User: The target is a Cro/CI family transcriptional regulator from Pasteurellaceae: MTSLTEIINSFGSVLKAAEYLNVSHSAVHRWLKAEALPRTEWTGETNYAERLSQALGGKLSKEEILKIAHPRNNQTANPAGRGKRTK

The starting antibody Fv, with heavy (HC) and light (LC) chains each numbered sequentially, is: VH: EVQLVESGGGVVQPGRSLRLSCAASGFTFSDYFMHWVRQAPGKGPEWVAVILAGGGIKHSADSVKGRFTISRDNSFNTLYLQMNSLGPEDTAVYYCAREAQPIGPGSGGNRFDFWGQGTLVTVSS VL: QSVLTQPPSVSGAPGQRVTISCTGSSSFIGSGNGVHWYQQLPGRAPKLLIFDNNKRASGVPDRFSGSKSGTSASLAITGLQTEDEAYYYCQSYDKSRKRTVFGGGTKVTVL

Co-folded model of the target and the binder:
Amino acid sequence: MTSLTEIINSFGSVLKAAEYLNVSHSAVHRWLKAEALPRTEWTGETNYAERLSQALGGKLSKEEILKIAHPRNNQTANPAGRGKRTK
Amino acid sequence: EVQLVESGGGVVQPGRSLRLSCAASGFTFSDYFMHWVRQAPGKGPEWVAVILAGGGIKHSADSVKGRFTISRDNSFNTLYLQMNSLGPEDTAVYYCAREAQPIGPGSGGNRFDFWGQGTLVTVSS
Amino acid sequence: QSVLTQPPSVSGAPGQRVTISCTGSSSFIGSGNGVHWYQQLPGRAPKLLIFDNNKRASGVPDRFSGSKSGTSASLAITGLQTEDEAYYYCQSYDKSRKRTVFGGGTKVTVL
Repeated sequence: MTSLTEIINSFGSVLKAAEYLNVSHSAVHRWLKAEALPRTEWTGETNYAERLSQALGGKLSKEEILKIAHPRNNQTANPAGRGKRTK
Repeated sequence: EVQLVESGGGVVQPGRSLRLSCAASGFTFSDYFMHWVRQAPGKGPEWVAVILAGGGIKHSADSVKGRFTISRDNSFNTLYLQMNSLGPEDTAVYYCAREAQPIGPGSGGNRFDFWGQGTLVTVSS
Repeated sequence: QSVLTQPPSVSGAPGQRVTISCTGSSSFIGSGNGVHWYQQLPGRAPKLLIFDNNKRASGVPDRFSGSKSGTSASLAITGLQTEDEAYYYCQSYDKSRKRTVFGGGTKVTVL
């Protein structure tokens, strides 16, 4: 399965991907840590998935990238456990 | 240095199968989209298939869809092409090609910065 | 029938300039996809020459140049040399069909 990390690595480095998208290196690093694009992608405030799709020549559509990089699809299959570990 | 070395070509009868391999070295194979491109005698190149870096997403030319399967093994830095139901129209030199990475806004990949020397497949009765 | 159309041949004497056209539809070449050019010497694999319309690949002499206007791209070779005798192919990506498309090729003959 293609991941957001694999998409970003196809630029050669996080820095090159950040330059391509005109965002900070730390923004891309945060997305990779989350395995998700920022929620502004779904509110329509940003268009990173569309720009990534264009960089890939349309080999992945915007919709496919949004599915891969959705916040609910992070690395763990049990996100409910994150909020309930403490009393 | 980047190297791409194809193997597995040969002479086969119509209806038979072949599996091509491409050994990659000199770069981080798992970061690159990889392609097969073929060239029939006296003709220009014809794109055959692409496989994305993770191996889960593939696209192929209509002329080979359903008969050819591109795959990769990132732990062995190897690209494959399984060719089934071969016909005379599949006779060509088959090249392994690496897709260049994007370099800026408006400048994606979609170009082949390194090619192997090819392996000849001849389909003849 | 190729989506990208090239003349089958062009020729020139040593030292002259030759140009090779590559024409496609506005939905293809005119849509912002880059046009790339390859040189294929006899018996060899194609070699990337020009990418993204006008950028030279590493090691390519500056007598090779590319341009794009509207639905047409052009490769120019100035100071033509005998080793430039080869086939030249344009290439782009068809985003709607998710496939790579090559032109039919142009043989450059050095007289």

Model: All structures and binding changes here are a model's predictions rather than experimental observations.

User: What does HC G106N/N110Y do?

Model: Both positions are in CDR-H3, where Gly106 grazes target Tyr20 and Asn110 hydrogen-bonds to target Lys59. The candidate is predicted to bind worse than the starting design, which is kept. No reliable pose emerges, so the cause is uncertain, though a bulky tyrosine may be unable to reproduce asparagine's short hydrogen-bonding reach.

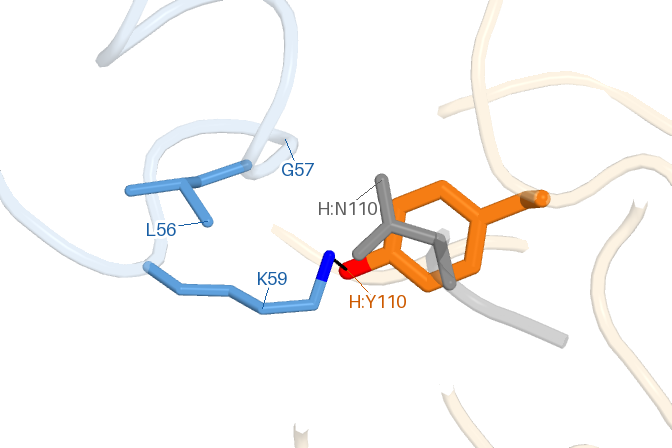
HC N110Y is shown with target Leu56, Gly57 and Lys59, with the old side chain gray, the new one orange and the target's residues blue. Only one of the repeated predictions is pictured each time, with dashes for its possible hydrogen bonds; the text goes by what most predictions agree on, which may be fewer bonds.

User: How about HC F33H/P102F?

Model: Phe33 in CDR-H1 lies against target Ser10, Leu56 and Lys59, and Pro102 in CDR-H3 against target Phe11 and Ala55. This pair outperforms in silico and becomes the best design so far. His33 retains only Ser10, while Phe102 meets target Tyr20, Gln54 and Ala55. An aromatic ring plausibly covers this helical surface better than proline, although the two effects cannot be separated.

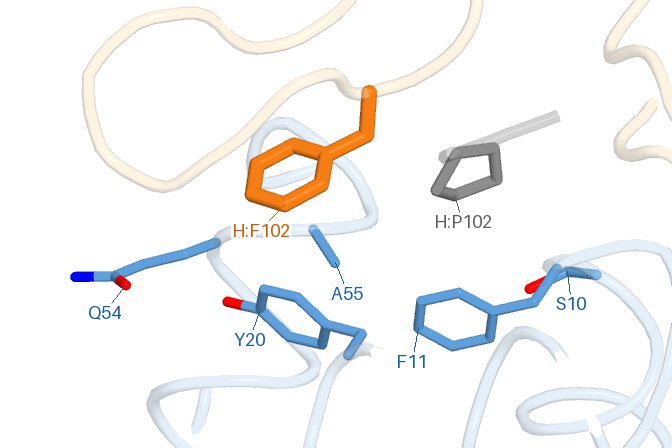
HC P102F is shown with target Ser10, Phe11, Tyr20, Gln54 and Ala55.

User: On that background, what about HC G109L/R111Y?

Model: Neither of these CDR-H3 residues touches the target consistently at this stage. The change is expected to enhance affinity, and both substitutions are carried forward. Leu109 settles against target Gly57, whose lack of a side chain may leave room for a nonpolar group. Tyr111 makes no lasting contact, so any contribution from it is probably indirect.

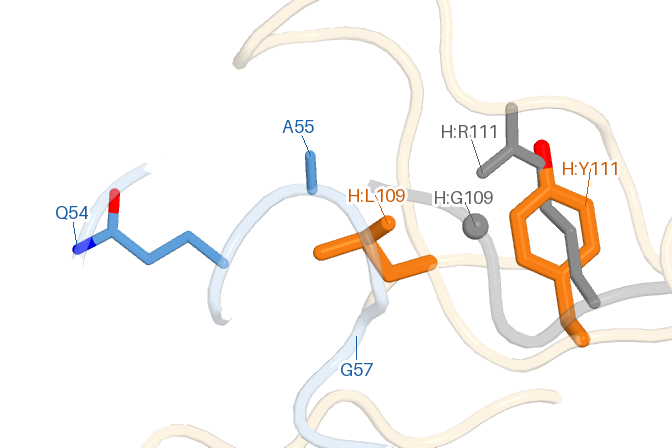
HC G109L/R111Y is shown with target Gln54, Ala55 and Gly57.

User: What happens with HC E99Q/L109K?

Model: Glu99 in CDR-H3 forms a salt bridge with target Lys59, and Leu109 rests on target Gly57. Predicted binding is much worse than for the best design so far, so the pair is dropped. Gln99 only brushes Lys59 and Lys109 has no stable partner, though HC Val50 now touches Lys59. Removing a negative charge and adding a positive one near a target lysine probably hurts, as may losing the leucine's packing.

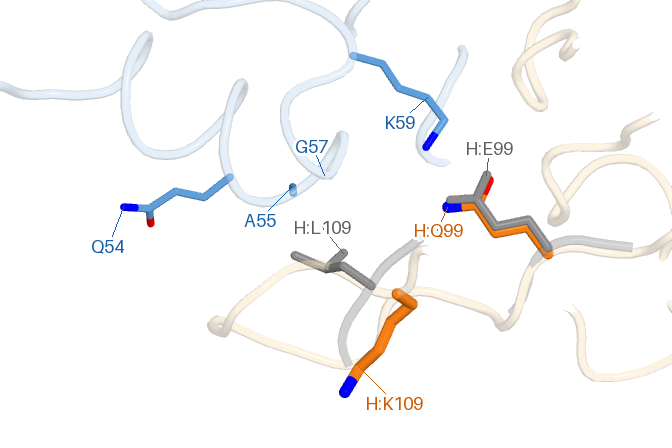
HC E99Q/L109K is shown with target Gln54, Ala55, Gly57 and Lys59.

User: And HC L52F/G54T, in CDR-H2?

Model: Leu52 sits against target Lys59, while Gly54 skims target Asn9 and Ser10. The candidate underperforms badly in silico and is set aside. Phe52 still meets Lys59, Thr54 presses on Asn9, and HC Leu109 gains target Ala55, but LC Lys98 loses its packing on Lys59. The larger side chains may crowd the interface, or the loop may need glycine's flexibility at 54.

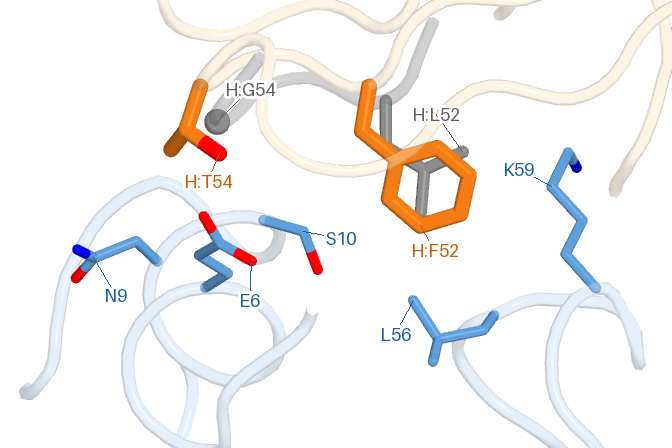
HC L52F/G54T is shown with target Glu6, Asn9, Ser10, Leu56 and Lys59.

User: How does HC I57Y/H59Y compare?

Model: In CDR-H2, Ile57 contacts target Thr2, Glu6 and Ile7, and His59 hydrogen-bonds to the backbone of target Lys59. These substitutions are expected to reduce affinity and are not kept. Tyr57 contacts target Thr2 and Leu60 and bonds to the Lys59 backbone, which Tyr59 no longer does. LC Lys98 also bonds to that backbone, and HC Leu109 reaches target Ala55. However, LC Lys95 and Lys98 lose their packing on target Gly58 and Lys59, suggesting that the rings disturb the surrounding fit.

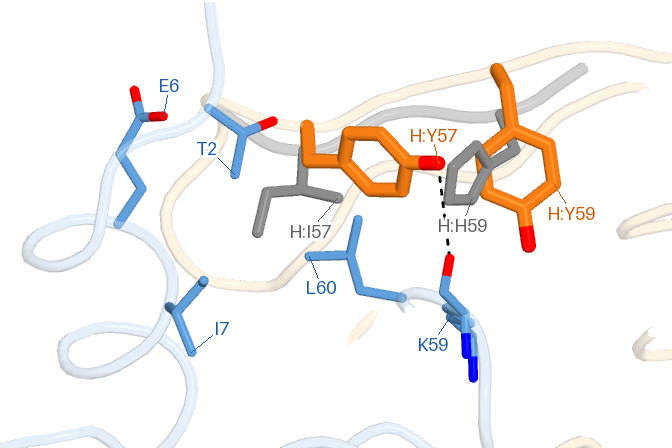
HC I57Y/H59Y is shown with target Thr2, Glu6, Ile7, Lys59 and Leu60.

User: What about HC I57R/F102Y?

Model: Ile57 lies on target Thr2, Glu6 and Ile7, and Phe102 on target Tyr20 and Ala55. This candidate is predicted to bind far worse and is discarded. Tyr102 keeps the same partners, whereas Arg57 turns to target Leu60 and forms a salt bridge with target Glu64. HC His59 also loses its backbone hydrogen bond. The new charge pair seems a poor exchange for these contacts, though the added hydroxyl at 102 could cost something too.

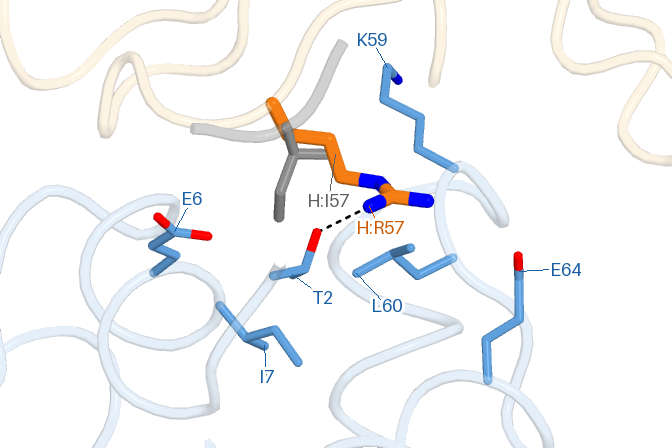
HC I57R is shown with target Thr2, Glu6, Ile7, Lys59, Leu60 and Glu64.

User: And HC I57F/F102P?

Model: This replaces the same residues, with the same contacts, and restores the original proline at 102. A large drop in affinity is expected, so Ile57 and Phe102 stay. Phe57 contacts target Leu60 instead, and Pro102 hardly reaches target Ala55. The HC His59 hydrogen bond and the LC Lys98 packing on target Lys59 both disappear. Weakening two separate patches at once is the likely explanation.

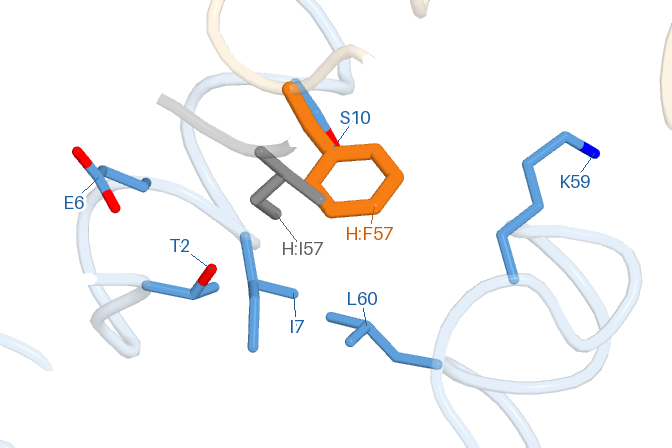
HC I57F is shown with target Thr2, Glu6, Ile7, Ser10, Lys59 and Leu60.

User: What does HC A53I/G56A do?

Model: Both are in CDR-H2, with Ala53 against target Ser10 and Gly56 faintly touching target Thr2 and Glu6. The pair is predicted to bind better and becomes the best design so far. Ile53 packs against Ser10 and adds a hydrogen bond to it through its own backbone, while Ala56 rests on Glu6. HC His33 loses Ser10. Modest nonpolar additions appear to seat the loop more snugly on this helix, though neither can be credited alone.

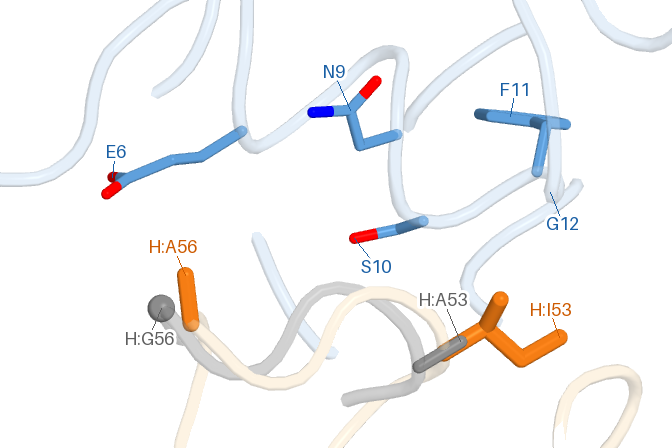
HC A53I/G56A is shown with target Glu6, Asn9, Ser10, Phe11 and Gly12.

User: How does HC I53T with LC K95R fare?

Model: Ile53 packs against and bonds to target Ser10, and Lys95 in CDR-L3 lies on target Gly58. The candidate underperforms by a wide margin in silico, and neither substitution is retained. Thr53 scarcely touches Ser10, HC Leu52 loses Ser10, and HC Ile57 loses target Ile7. Arg95 bonds to the backbone of target Gly57, and HC Phe102 gains target Phe11. The smaller, polar threonine may loosen CDR-H2, or the arginine may shift the pose.

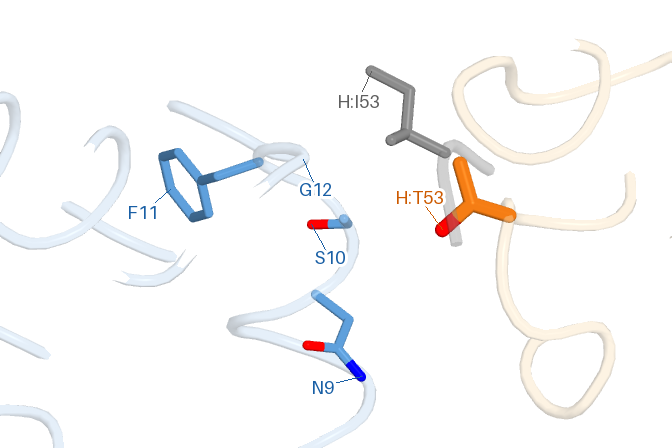
HC I53T is shown with target Asn9, Ser10, Phe11 and Gly12.

User: What about HC I53W/I57M?

Model: Ile53 holds target Ser10, and Ile57 now sits on target Thr2 and Ile7. Affinity is expected to fall sharply, so both isoleucines remain. Trp53 moves to target Asn9 and hydrogen-bonds to the backbone of target Glu6, which HC Ala56 no longer packs against. Met57 goes to target Leu60, as tyrosine, arginine and phenylalanine do. Compact, branched side chains seem to suit this helix better than long or bulky ones.

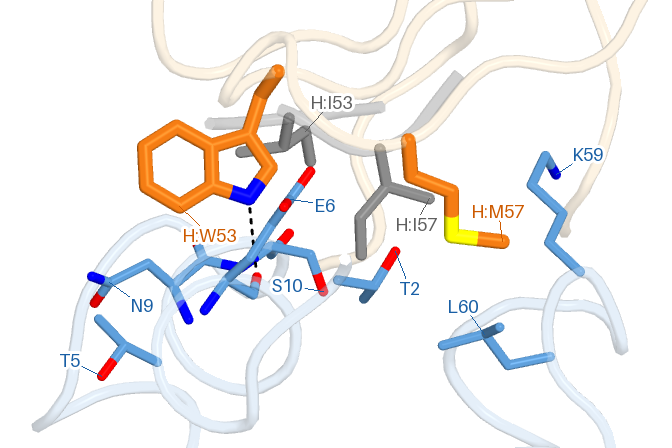
HC I53W/I57M is shown with target Thr2, Thr5, Glu6, Asn9, Ser10, Lys59 and Leu60.

User: And HC E99V/P105A?

Model: In CDR-H3, Glu99 pairs with target Lys59, while Pro105 just grazes target Tyr20. This candidate is predicted to bind much worse and is dropped. Its pose is too uncertain to assign contacts. Valine, like glutamine, cannot form the salt bridge, which points to a need for the charge, although losing proline could also loosen the loop.

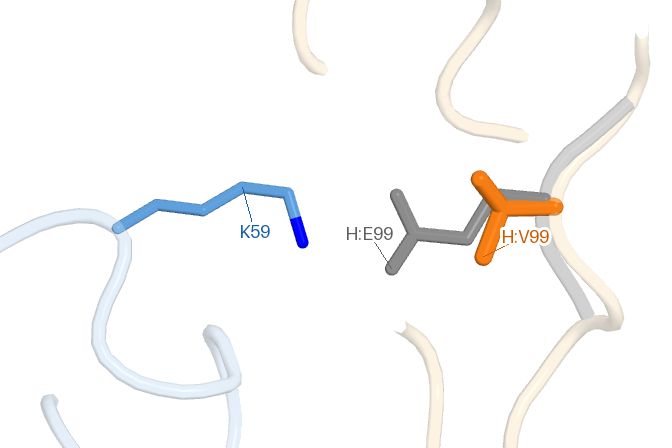
HC E99V is shown with target Lys59, the variant being superimposed on the earlier design's pose.

User: What happens with HC F102W and LC Y93F?

Model: Phe102 contacts target Tyr20 and Ala55, and Tyr93 in CDR-L3 lightly touches target Gly57, Gly58 and Lys59. Predicted affinity is about unchanged, and the best design so far stands. Trp102 has the same partners, Phe93 packs against Lys59, and LC Lys98 gains target Leu60. The larger ring and the missing hydroxyl both seem tolerated, unless their effects cancel.

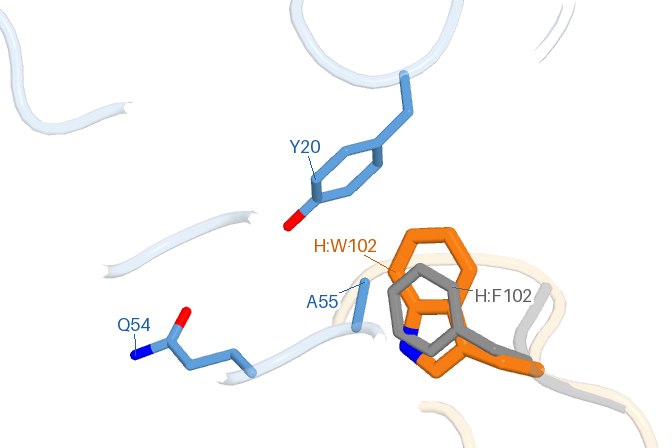
HC F102W is shown with target Tyr20, Gln54 and Ala55.

User: How about HC G54N/A56H?

Model: In CDR-H2, Gly54 skims target Asn9 and Ala56 rests on target Glu6. The pair underperforms heavily in silico and is not adopted. Asn54 hydrogen-bonds to the Glu6 backbone, and His56 both bonds to and packs against Glu6. Meanwhile, HC Leu52 loses target Ser10, HC Ile53 loses its bond to Ser10, and HC Ile57 loses target Ile7. The larger residues probably displace the loop, costing more than the new bonds return.

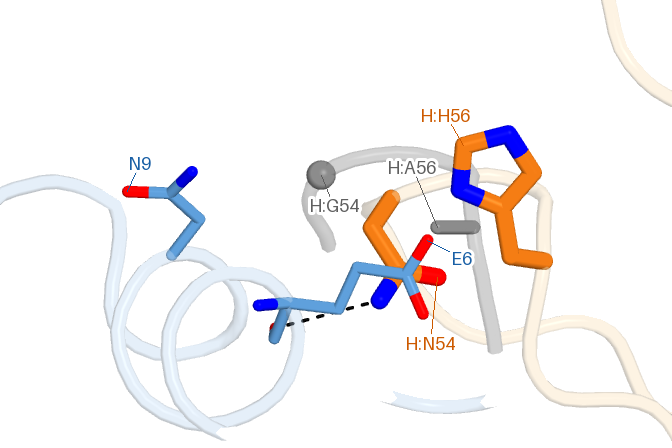
HC G54N/A56H is shown with target Glu6 and Asn9.

User: What does HC N110D with LC Y93D do?

Model: Asn110 packs against target Gly57 and hydrogen-bonds to its backbone and to target Lys59. Tyr93 brushes target Gly57, Gly58 and Lys59. The change is expected to reduce affinity greatly and is not kept. There is no dependable pose to explain it. Still, aspartate lacks asparagine's hydrogen-bond donor, and extra negative charges near HC Glu99 could be costly even beside a lysine.

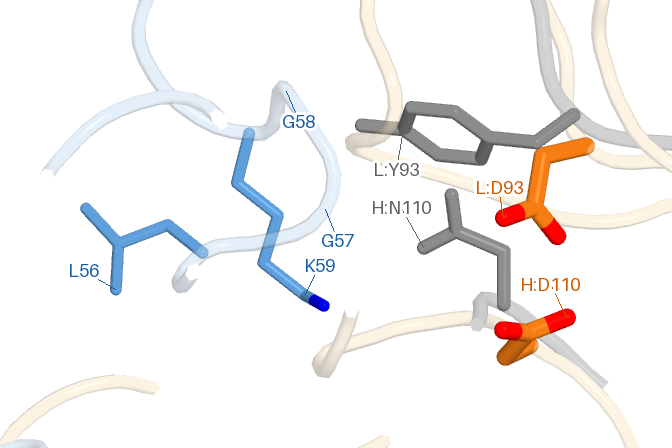
HC N110D and LC Y93D are shown with target Leu56, Gly57, Gly58 and Lys59.

User: Which design comes out best overall?

Model: It carries HC F33H/A53I/G56A/P102F/G109L/R111Y with the LC unchanged, and is predicted to bind far better than the start, with a confidently modelled interface. Its sequence is: VH: EVQLVESGGGVVQPGRSLRLSCAASGFTFSDYHMHWVRQAPGKGPEWVAVILIGGAIKHSADSVKGRFTISRDNSFNTLYLQMNSLGPEDTAVYYCAREAQFIGPGSGLNYFDFWGQGTLVTVSS VL: QSVLTQPPSVSGAPGQRVTISCTGSSSFIGSGNGVHWYQQLPGRAPKLLIFDNNKRASGVPDRFSGSKSGTSASLAITGLQTEDEAYYYCQSYDKSRKRTVFGGGTKVTVL

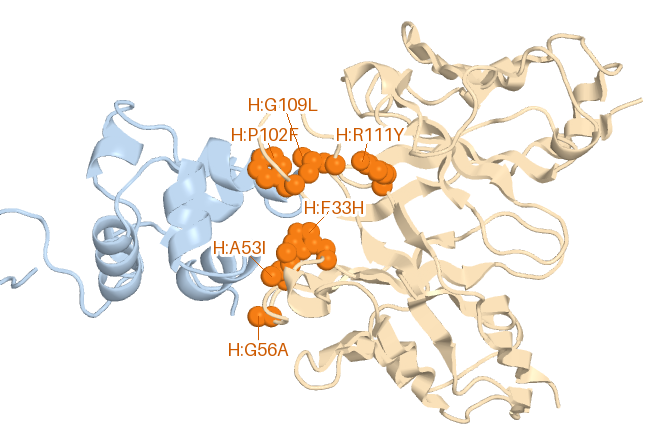
The whole complex is shown with the target pale blue, the binder pale orange and the side chains that differ from the start as orange spheres.

User: What does this target want from a binder?

Model: The predictions favor a close fit around the target's Gly57–Lys59 loop. Target Lys59 takes a negative charge from HC Glu99, a hydrogen bond from neutral HC Asn110, a backbone bond from HC His59, and packing from HC Leu52 and LC Lys98. HC Leu109 covers target Gly57, and LC Lys95 covers target Gly58. Further salt bridges join LC Lys98 to target Glu64 and HC Asp31 to target Lys16.

Along the target's Thr2–Ser10 stretch, they favor compact nonpolar residues in CDR-H2: isoleucine at HC 53 and 57, alanine at 56, and glycine kept at 54. Target Tyr20 and Ala55 suit phenylalanine at HC 102, with tryptophan apparently tolerated.

Since the substitutions come in pairs, these individual preferences are inferences. The predictions argue against neutralizing HC Glu99, adding more acids around target Lys59, enlarging HC 52, 54 or 56 further, and trading the snug CDR-H2 packing for new polar contacts.